# Editing an antibody against a SelB C-terminal domain protein

The target is a SelB C-terminal domain-containing protein from Parvimonas, possibly just one domain of it: MIQILKIFNTFNSNKFLIINFEDFNLDMNIEHFKELILYLISNKEVIKLDSGYMLRENYDLAVNIIKDFIIKNGSISVSDARDLLNSNRKSTMELLEFLDKEKITLRKDNERILVK

The starting binder is an antibody Fv, with heavy and light variable domains: VH: QVQLTESGPGLVAPSQSLSITCTVSGFSLTDDDVHWVRQPPGKGLEWLVVIRVEDDKYYNSALKSRLSISKDNSKSQVFLKMNSLQTDDTAMYYCARDGPKDYWGQGTTLTVSS VL: DIELTQSPATLSVTPGDSVSLSCRASQSVGERLHWYQQKSHESPRLLIKYANILESGIPSRFSGSGSGTDFTLSINSVETEDFGMYFCQQRKSSPSTFGGGTKLEIK

Predicted structure:
């Protein structure tokens, strides 16, 4: 229970970053962490990305920020998304690539547009 | 702490070439793009060129024939070259991270004079 | 190229006054319009990004508004540290361009 609170606090400190086991600084081994994180994913509280995790709540907010910008401006670049989310290039690129796979966005040249 | 530092020759004769180096720290050139902006004395800002993480380059169209840019990721350095200098190229030259971020170098002055 | 026209060229005020600076684009830039402050002998400092988002560490007396072609930077109750040059920049189209600037000076 204390470890779950520590997990959520770490996510909240890293809102739009994609983070992993080593970022949580937990008093548990990686196998125990994997059981816990799978539980949180099954409860729709955490989303798994290629290199790590985000809170579902923060992921949904990031998607809305990205969608709203594309609606108003026509497209979004990696630099736009990074700066809007106060994130870094690596997490932002991975998030945008995930949105491409989920058919939320579509790559057009060096930018993204909405699929629908 | 993010820092960008420009270094260049200071004074150059007309028709010569300029080489300016931007040395960065606190971020990697594999993570962020870098661009150059100049400011003639008492005048406004003029965007020159960007070099992206992927090594794509986009130039101010009026200056494209005279500008080139390159970088060395392992040395954390970006290199700006401008040929055929004239007196109206006299300006402060800044490097900065791409995008609207508060990470600018202090600038280096170039004076083009005979 | 997208031309940015800033007005007025010079604005003379007393500390405590509230002011508005204008930037007009020759064609729409959407929300990709940014505001910088530059004091004598210093590099530009980002104040407002994407028309209306206040940069971290910038006092809340600064705000931005507008979209498309007409943009405003507002300073509520000017302080002595605010005097200097203010530039707008568009990052919609290559080449990126800056406005000519507005000088904010003490009356």
């Amino acid at each position: 229970m204390i470890q779950i609170l520590k997990i959520f606090n770490t996510f909240n400190s890293n809102k739009f970053l994609i983070i992993n086991f080593e970022d949580f600084n937990l008093d548990m081994n990686i196998e125990h962490f994997k059981e816990l994180i799978l539980y949180l994913i099954s409860n729709k509280e955490v989303i798994k990305l290629d290199s790590g995790y985000m809170l579902r709540e923060n992921y949904d907010l990031a998607v809305n920020i990205i969608k709203d910008f594309i609606i108003k401006n026509g497209s979004i670049s990696v630099s736009d998304a990074r700066d809007l989310l106060n994130s870094n290039r690596k997490s932002t690129m991975e998030l945008l690539e995930f949105l491409d796979k989920e058919k939320i966005t579509l790559r057009k040249d060096n930018e993204r547009i909405l699929v629908k | 702490q993010v820092q960008l530092t420009e270094s260049g020759p200071g004074l150059v004769a007309p028709s010569q070439s300029l080489s300016i180096t931007c040395t960065v720290s606190g971020f990697s050139l594999t993570d962020d793009d870098v661009h150059w902006v100049r400011q003639p004395p008492g005048k406004g800002l003029e965007w020159l060129v960007v070099i992206r993480v992927e090594d794509d380059k986009y130039y101010n169209s009026a200056l494209k024939s005279r500008l080139s840019i390159s970088k060395d990721n392992s040395k954390s350095q970006v290199f700006l070259k401008m040929n055929s200098l004239q007196t109206d190229d006299t300006a402060m030259y800044y490097c900065a991270r791409d995008g609207p971020k508060d990470y600018w170098g202090q600038g280096t002055t170039l004076t083009v004079s005979s | 190229d997208i031309e940015l026209t800033q007005s007025p060229a010079t604005l003379s005020v007393t500390p405590g006054d509230s002011v508005s600076l204008s930037c007009r684009a020759s064609q729409s830039v959407g929300e990709r319009l940014h505001w910088y402050q530059q004091k004598s002998h210093e590099s530009p400092r980002l104040l407002i990004k994407y028309a209306n988002i206040l940069e971290s560490g910038i006092p809340s007396r600064f705000s931005g508004s507008g979209s498309g072609t007409d943009f405003t930077l507002s300073i509520n109750s000017v302080e002595t540290e605010d005097f200097g040059m203010y530039f707008c920049q568009q990052r919609k189209s290559s080449p990126s361009t800056f406005g000519g600037g507005t000088k904010l000076e003490i009356k």

The site is largely helical and polar. It combines acidic Asp80, Asp83 and Glu111 with basic Arg82 and Arg89, hydrogen-bonding Asn73 and Asn86, and hydrophobic Phe69 and Leu84.

Antibody residues are marked heavy or light, and the rest are the target's. Numbering is sequential along each chain. All structures and binding effects are computed estimates, untested by experiment. Each step is compared with the reference, the best design so far.

## Light Glu31→Thr/Glu55→Leu/Pro95→Val/Ser96→Val

What do replacements across all three light CDRs (the binding loops) do? They are predicted to boost binding, and this design becomes the reference. In CDR-L1, light Thr31 keeps the hydrogen bonds to target Asn73 but gives up glutamate's packing against Lys72 and Asn73. The other positions have no steady target contact before or after, so the source of the gain is unclear.

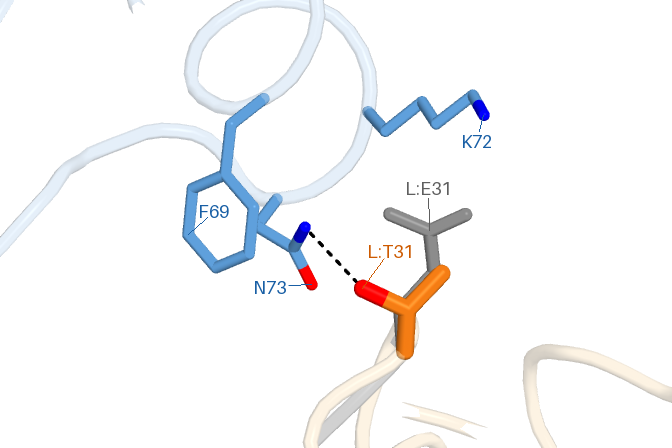
Light Glu31→Thr is shown near target Phe69, Lys72 and Asn73, with the old side chain gray, the new one orange and the target blue. These views use one predicted model apiece and draw its polar contacts as dashes; some don't hold up in repeat predictions, and the text doesn't count them.

## Heavy Glu54→Asn

What happens when this CDR-H2 acid becomes a neutral amide? The score is about level, and the reference stays. The salt bridge to target Arg89 disappears with no steady contact in its place, suggesting that it contributes little overall.

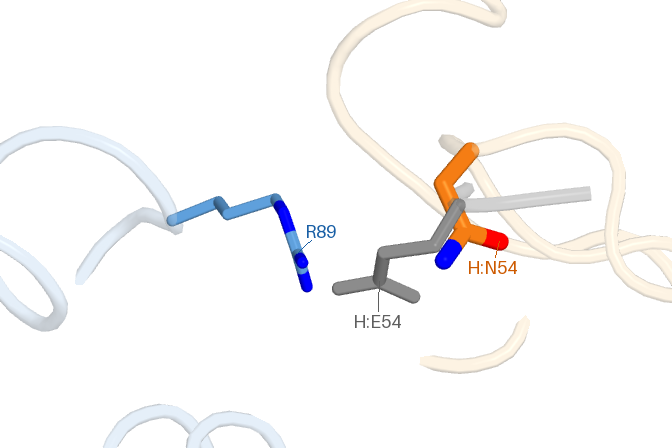
Heavy Glu54→Asn is shown beside target Arg89.

## Light Arg32→Tyr

How does an aromatic ring fare at this CDR-L1 position? It is inferior by the score. Arginine lies against target Phe69, hydrogen-bonds to the Ser75 backbone and forms a salt bridge with Asp80. Tyrosine contacts Phe69, Asn73 and Asp80 and hydrogen-bonds to Asp80, but that apparently cannot replace the charge pairing and backbone bond.

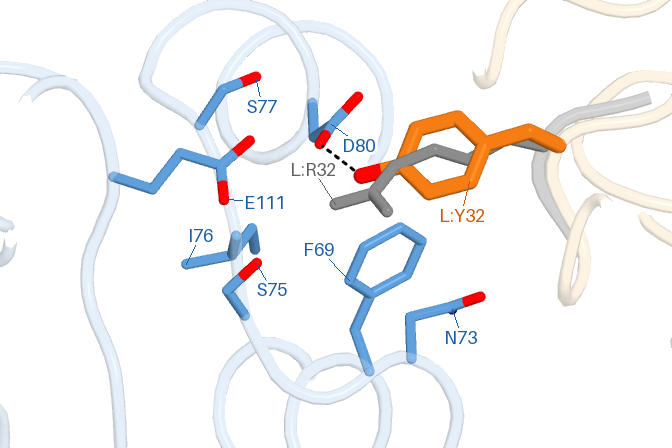
Light Arg32→Tyr appears with target Phe69, Asn73, Ser75 and Asp80.

## Heavy Val53→Gly and light Gly30→Ser/Thr31→Asn/Arg32→Tyr

What if that tyrosine comes with other CDR-L1 and CDR-H2 changes? Predicted binding diminishes sharply. In the reference, heavy Val53 rests against target Arg89, light Gly30 grazes Asn73, light Thr31 bonds to it, and light Arg32 pairs with Asp80. The variant cannot be placed reliably on the target, so its contacts are unknown.

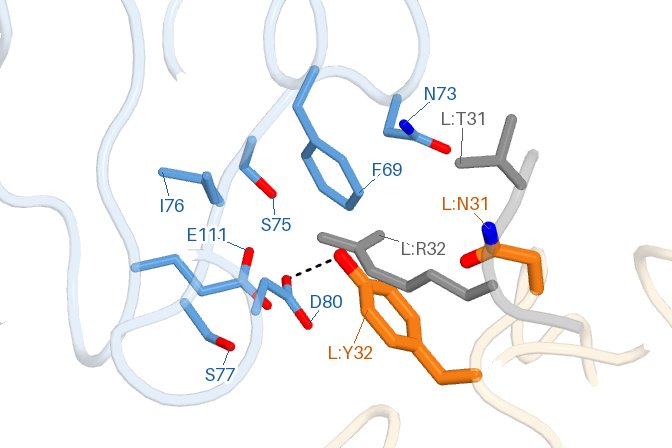
Light Thr31→Asn/Arg32→Tyr is drawn near target Phe69, Asn73 and Asp80.

## Heavy Val53→Ile and light Thr31→Tyr/Arg32→Glu/Ile53→Trp

How do three larger side chains and a charge reversal compare? This set is far inferior by the score and yields no trustworthy pose. Light Glu32 might repel target Asp80, arginine's former partner. The added bulk could also matter, including in CDR-L2, where light Ile53 only brushes Leu84 in the reference.

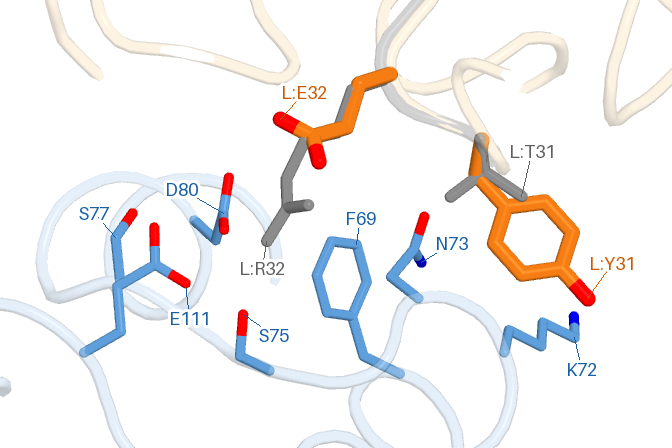
Light Thr31→Tyr/Arg32→Glu is laid onto the reference pose near target Phe69, Asn73 and Asp80.

## Light Arg32→Gly

What follows from removing this side chain altogether? The replacement is predicted to diminish binding. Glycine keeps none of arginine's contacts with target Phe69, Ser75 and Asp80, which probably explains the drop. Elsewhere, heavy Asp31 and heavy Asp33 engage Arg89, while heavy Asp32 loses Arg82 and light Tyr50 loses Leu84.

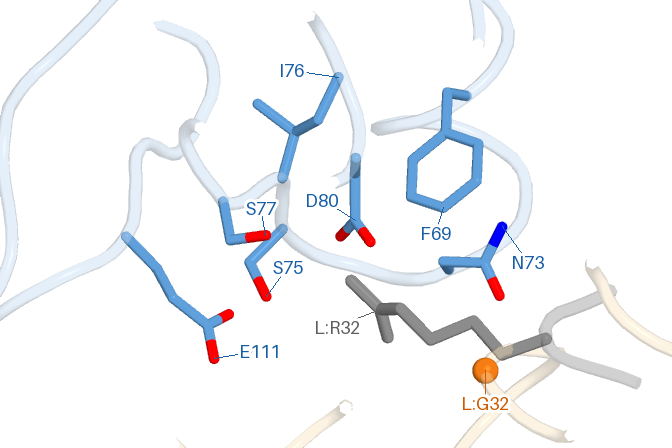
Light Arg32→Gly is shown with target Phe69, Ser75, Asp80 and Glu111.

## Heavy Glu54→Arg and light Gly30→Asn/Arg32→Glu/Tyr50→Thr

How does a set containing two charge reversals perform? By the score it is far inferior, with no dependable pose. In the reference arrangement, heavy Arg54 would face target Arg89 and light Glu32 would face Asp80, so repulsion is plausible. Light Thr50 also lacks the CDR-L2 ring that covers Phe69, Asp80, Asp83 and Leu84. These effects cannot be separated.

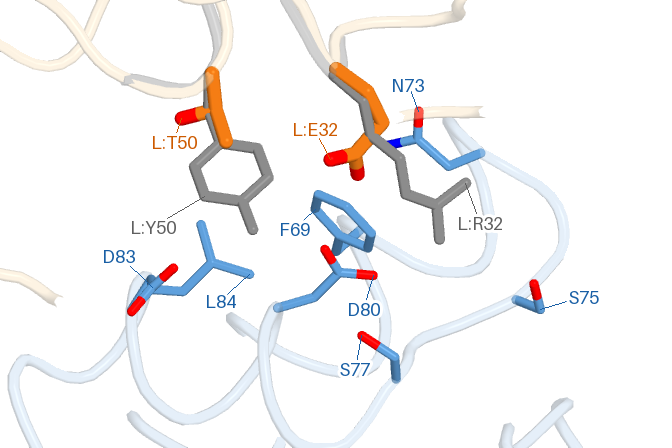
Light Arg32→Glu/Tyr50→Thr is overlaid on the reference pose near target Phe69, Asp80 and Leu84.

## Heavy Thr30→His/Val53→Gly and light Gly30→Asn/Tyr50→Trp

What comes of editing the first two CDRs of both chains? The combination is predicted to diminish binding greatly. Light Trp50 retains tyrosine's contacts, and light Asn30 adds a hydrogen bond to the target Asn73 backbone. However, heavy Gly53 only grazes Arg89, and heavy His30 has no steady partner. Light Arg32 also leaves Phe69, and heavy Asp33 takes over the Arg82 salt bridge from heavy Asp32. No single cause stands out.

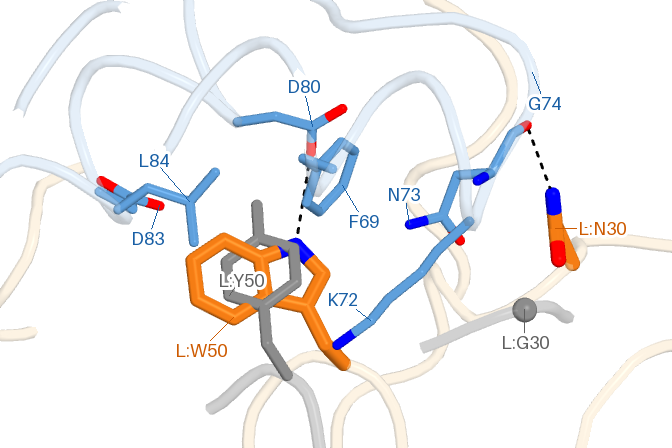
Light Gly30→Asn/Tyr50→Trp appears near target Phe69, Asn73, Asp80 and Leu84.

## Heavy Val53→Ile/Tyr58→Arg and light Gly30→Asp/Ile53→Leu

Do these mostly peripheral replacements matter? Predicted binding is essentially unchanged, so the reference stands. Heavy Ile53 extends its packing from target Arg89 to Lys90 and Met93, heavy Arg58 stays marginal, and the edited light residues make no steady contact. Heavy Asp31 gains backbone hydrogen bonds, while heavy Asp32 loses its salt bridge and heavy Asp98 its backbone bond to Arg82. Gains and losses may cancel.

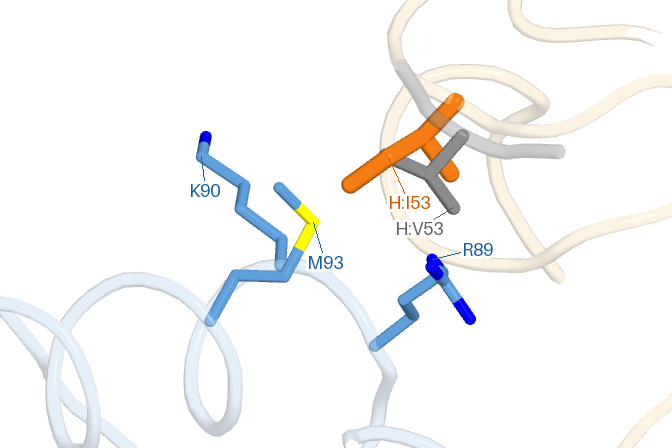
Heavy Val53→Ile is shown with target Arg89, Lys90 and Met93, the old binder laid onto the new pose.

## Heavy Asp33→Tyr

What does trading this CDR-H1 acid for a ring do? The variant is superior by the score and becomes the reference. Aspartate only skims target Ser79, whereas tyrosine packs against Arg89 and hydrogen-bonds to it. A broad ring with a hydroxyl suits arginine's flat, polar end, which may explain the gain. Heavy Pro100 also picks up contact with Asn86.

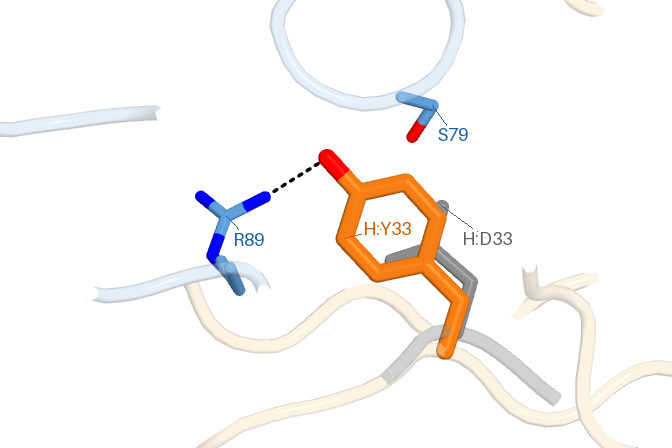
Heavy Asp33→Tyr is drawn with target Ser79 and Arg89.

## Heavy Pro100→Arg

How does a long, charged side chain fare in CDR-H3? It is predicted to diminish binding. Proline nestles against target Arg82, Asp83 and Asn86, while arginine packs and hydrogen-bonds only at Asn86. In the framework, light Lys49 trades its hydrogen bonds to Asn86 and the Asp83 backbone for an Asp83 salt bridge. Proline's compact fit seems worth more than the new polar contacts.

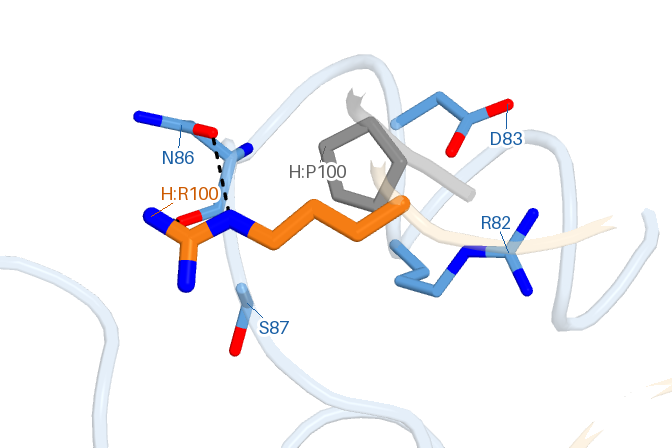
Heavy Pro100→Arg appears beside target Arg82, Asp83, Asn86 and Ser87.

## Heavy Val53→Leu/Gly99→Ser and light Val29→Ile/Thr31→Tyr

What if four loop residues grow at once? The result is far inferior by the score. Heavy Ser99 gains a hydrogen bond to target Asp83, but neighboring heavy Pro100 stops packing against Arg82 and Asn86, and heavy Leu53 scarcely reaches Arg89. Light Tyr31 exchanges threonine's side-chain bond to Asn73 for packing, while light Ile29 stays marginal. The damage may be cumulative.

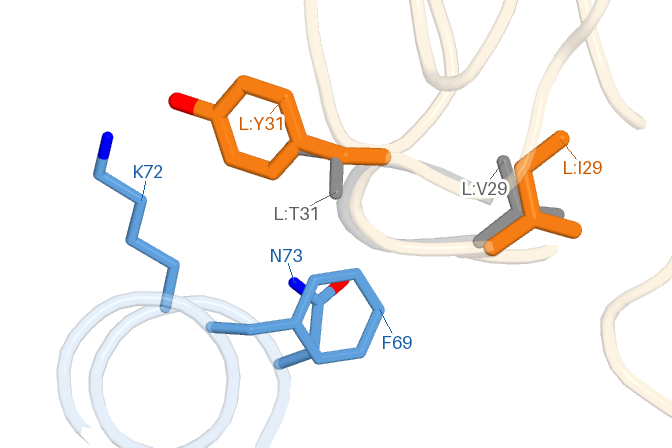
Light Val29→Ile/Thr31→Tyr is shown near target Phe69, Lys72 and Asn73.

## Heavy Pro100→Gln and light Thr31→Leu/Arg32→Asn/Lys49→His

How does the antibody respond to replacing four contact residues? Modeled binding diminishes, and the pose changes. Light Leu31 leaves target Asn73, and light Asn32 bonds to the Asp83 and Leu84 backbone in place of arginine's partners. Heavy Gln100 meets Leu17 and, like light His49, bonds to Asn86. Such a rearrangement prevents blaming any one replacement.

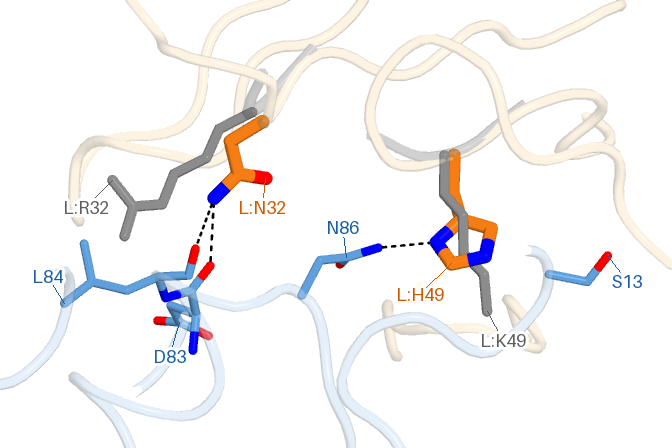
Light Arg32→Asn/Lys49→His appears with target Asp83, Leu84 and Asn86, the old binder laid onto the new pose.

## Heavy Gly99→Pro

What does stiffening CDR-H3 do here? Proline is inferior by the score. Neither residue has much target contact, but heavy Asp98 loses its backbone hydrogen bond to Arg82. That bond also vanishes in an earlier step with no net penalty, so proline's restricted backbone geometry may matter more.

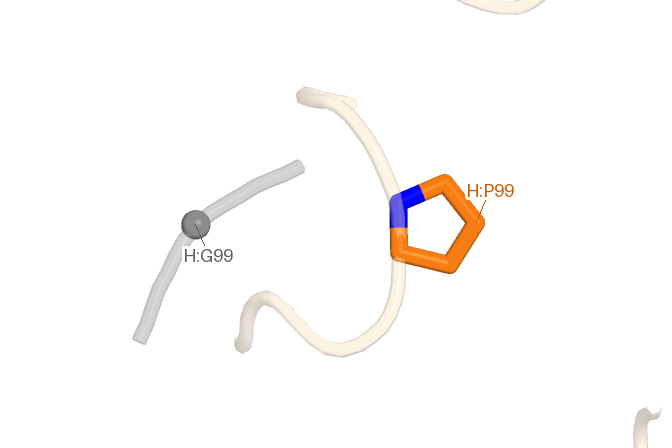
Heavy Gly99→Pro is shown with the old binder laid onto the new pose and no target residue close enough to draw.

## Light Arg32→Tyr, alongside heavy Tyr33

Does this replacement behave differently in the current reference? Now it is predicted to diminish binding steeply. Tyrosine makes the same contacts as before, but the arginine it displaces pairs with target Glu111 as well as Asp80, which may raise the cost. Heavy Tyr33 also switches its hydrogen bond from Arg89 to Ser79, heavy Asp98 loses its Arg82 salt bridge, and light Lys49 releases Asn86.

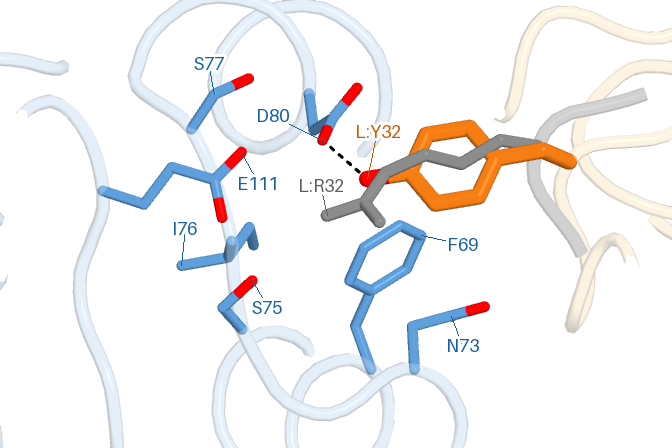
Light Arg32→Tyr is drawn among target Phe69, Ser75, Asp80 and Glu111.

## Light Tyr50→His

How does a smaller, more polar ring fare in CDR-L2? It comes out inferior by the score. Histidine still packs against target Phe69, Asp80 and Asp83, but misses Leu84 and moves its hydrogen bond from Asp80 to Asp83. Light Lys49 again swaps its hydrogen bonds for a salt bridge, and heavy Pro100 loses Asn86. Tyrosine's longer reach probably fits this patch better.

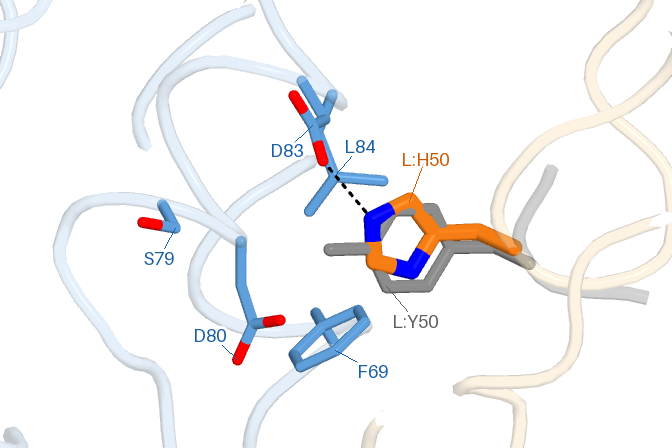
Light Tyr50→His appears with target Phe69, Asp80, Asp83 and Leu84.

## Heavy Asp32→Tyr

What about a second tyrosine in CDR-H1? It is predicted to boost binding and is carried forward. Aspartate's salt bridge to target Arg82 gives way to a glancing contact. Heavy Tyr33 loses its hydrogen bond to Arg89, and heavy Asp98 its backbone bond to Arg82. The contacts do not explain the improvement.

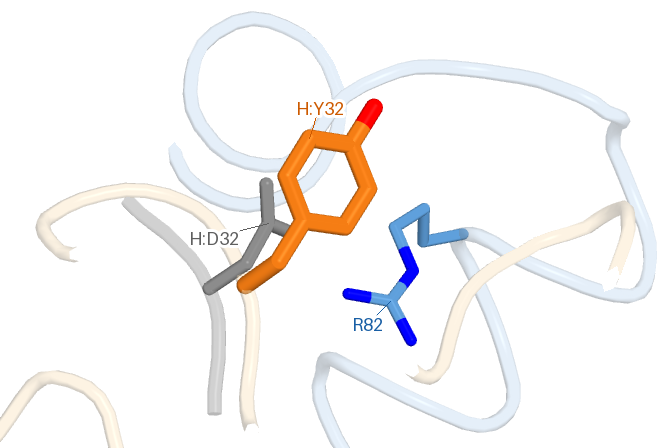
Heavy Asp32→Tyr is shown beside target Arg82.

## The resulting design

The best design combines heavy Asp32→Tyr/Asp33→Tyr with light Glu31→Thr/Glu55→Leu/Pro95→Val/Ser96→Val. It is far superior to the start by the score, and its interface is predicted with confidence.

Its sequence is: VH: QVQLTESGPGLVAPSQSLSITCTVSGFSLTDYYVHWVRQPPGKGLEWLVVIRVEDDKYYNSALKSRLSISKDNSKSQVFLKMNSLQTDDTAMYYCARDGPKDYWGQGTTLTVSS VL: DIELTQSPATLSVTPGDSVSLSCRASQSVGTRLHWYQQKSHESPRLLIKYANILLSGIPSRFSGSGSGTDFTLSINSVETEDFGMYFCQQRKSSVVTFGGGTKLEIK

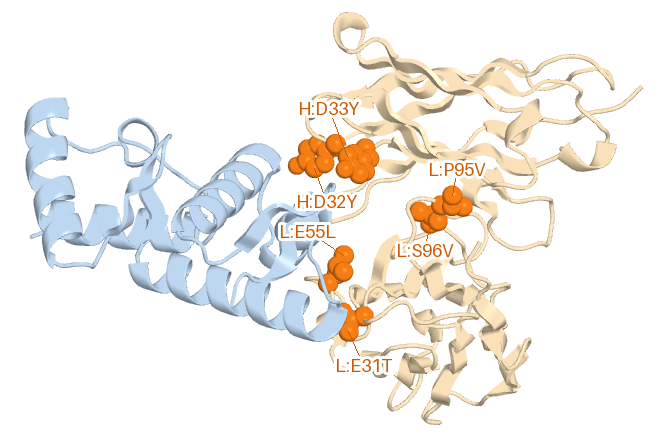
The final complex shows the target in pale blue and the binder in pale orange, with side chains that differ from the start as orange spheres.

## What this target wants

The predictions favor arginine at light 32, where its length and positive charge let it lie against target Phe69, bond to the Ser75 backbone and pair with Asp80 and Glu111. They favor tyrosine at light 50, spanning Phe69 and Leu84 while hydrogen-bonding to Asp80. In CDR-H3, they prefer flexible heavy Gly99 followed by compact heavy Pro100, which fits against Arg82, Asp83 and Asn86.

Supporting contacts, none tested alone, include light Thr31 with Asn73, light Lys49 with Asp83 and Asn86, heavy Asp98 with Arg82, and heavy Val53 with Arg89.

Salt bridges differ in predicted value. Heavy Glu54 can become asparagine with little effect, and tyrosine is favored over aspartate at heavy 32 despite the lost bridge, as well as at heavy 33. The predictions argue against replacing light Arg32, shrinking light Tyr50, or putting proline at heavy 99 or arginine at heavy 100.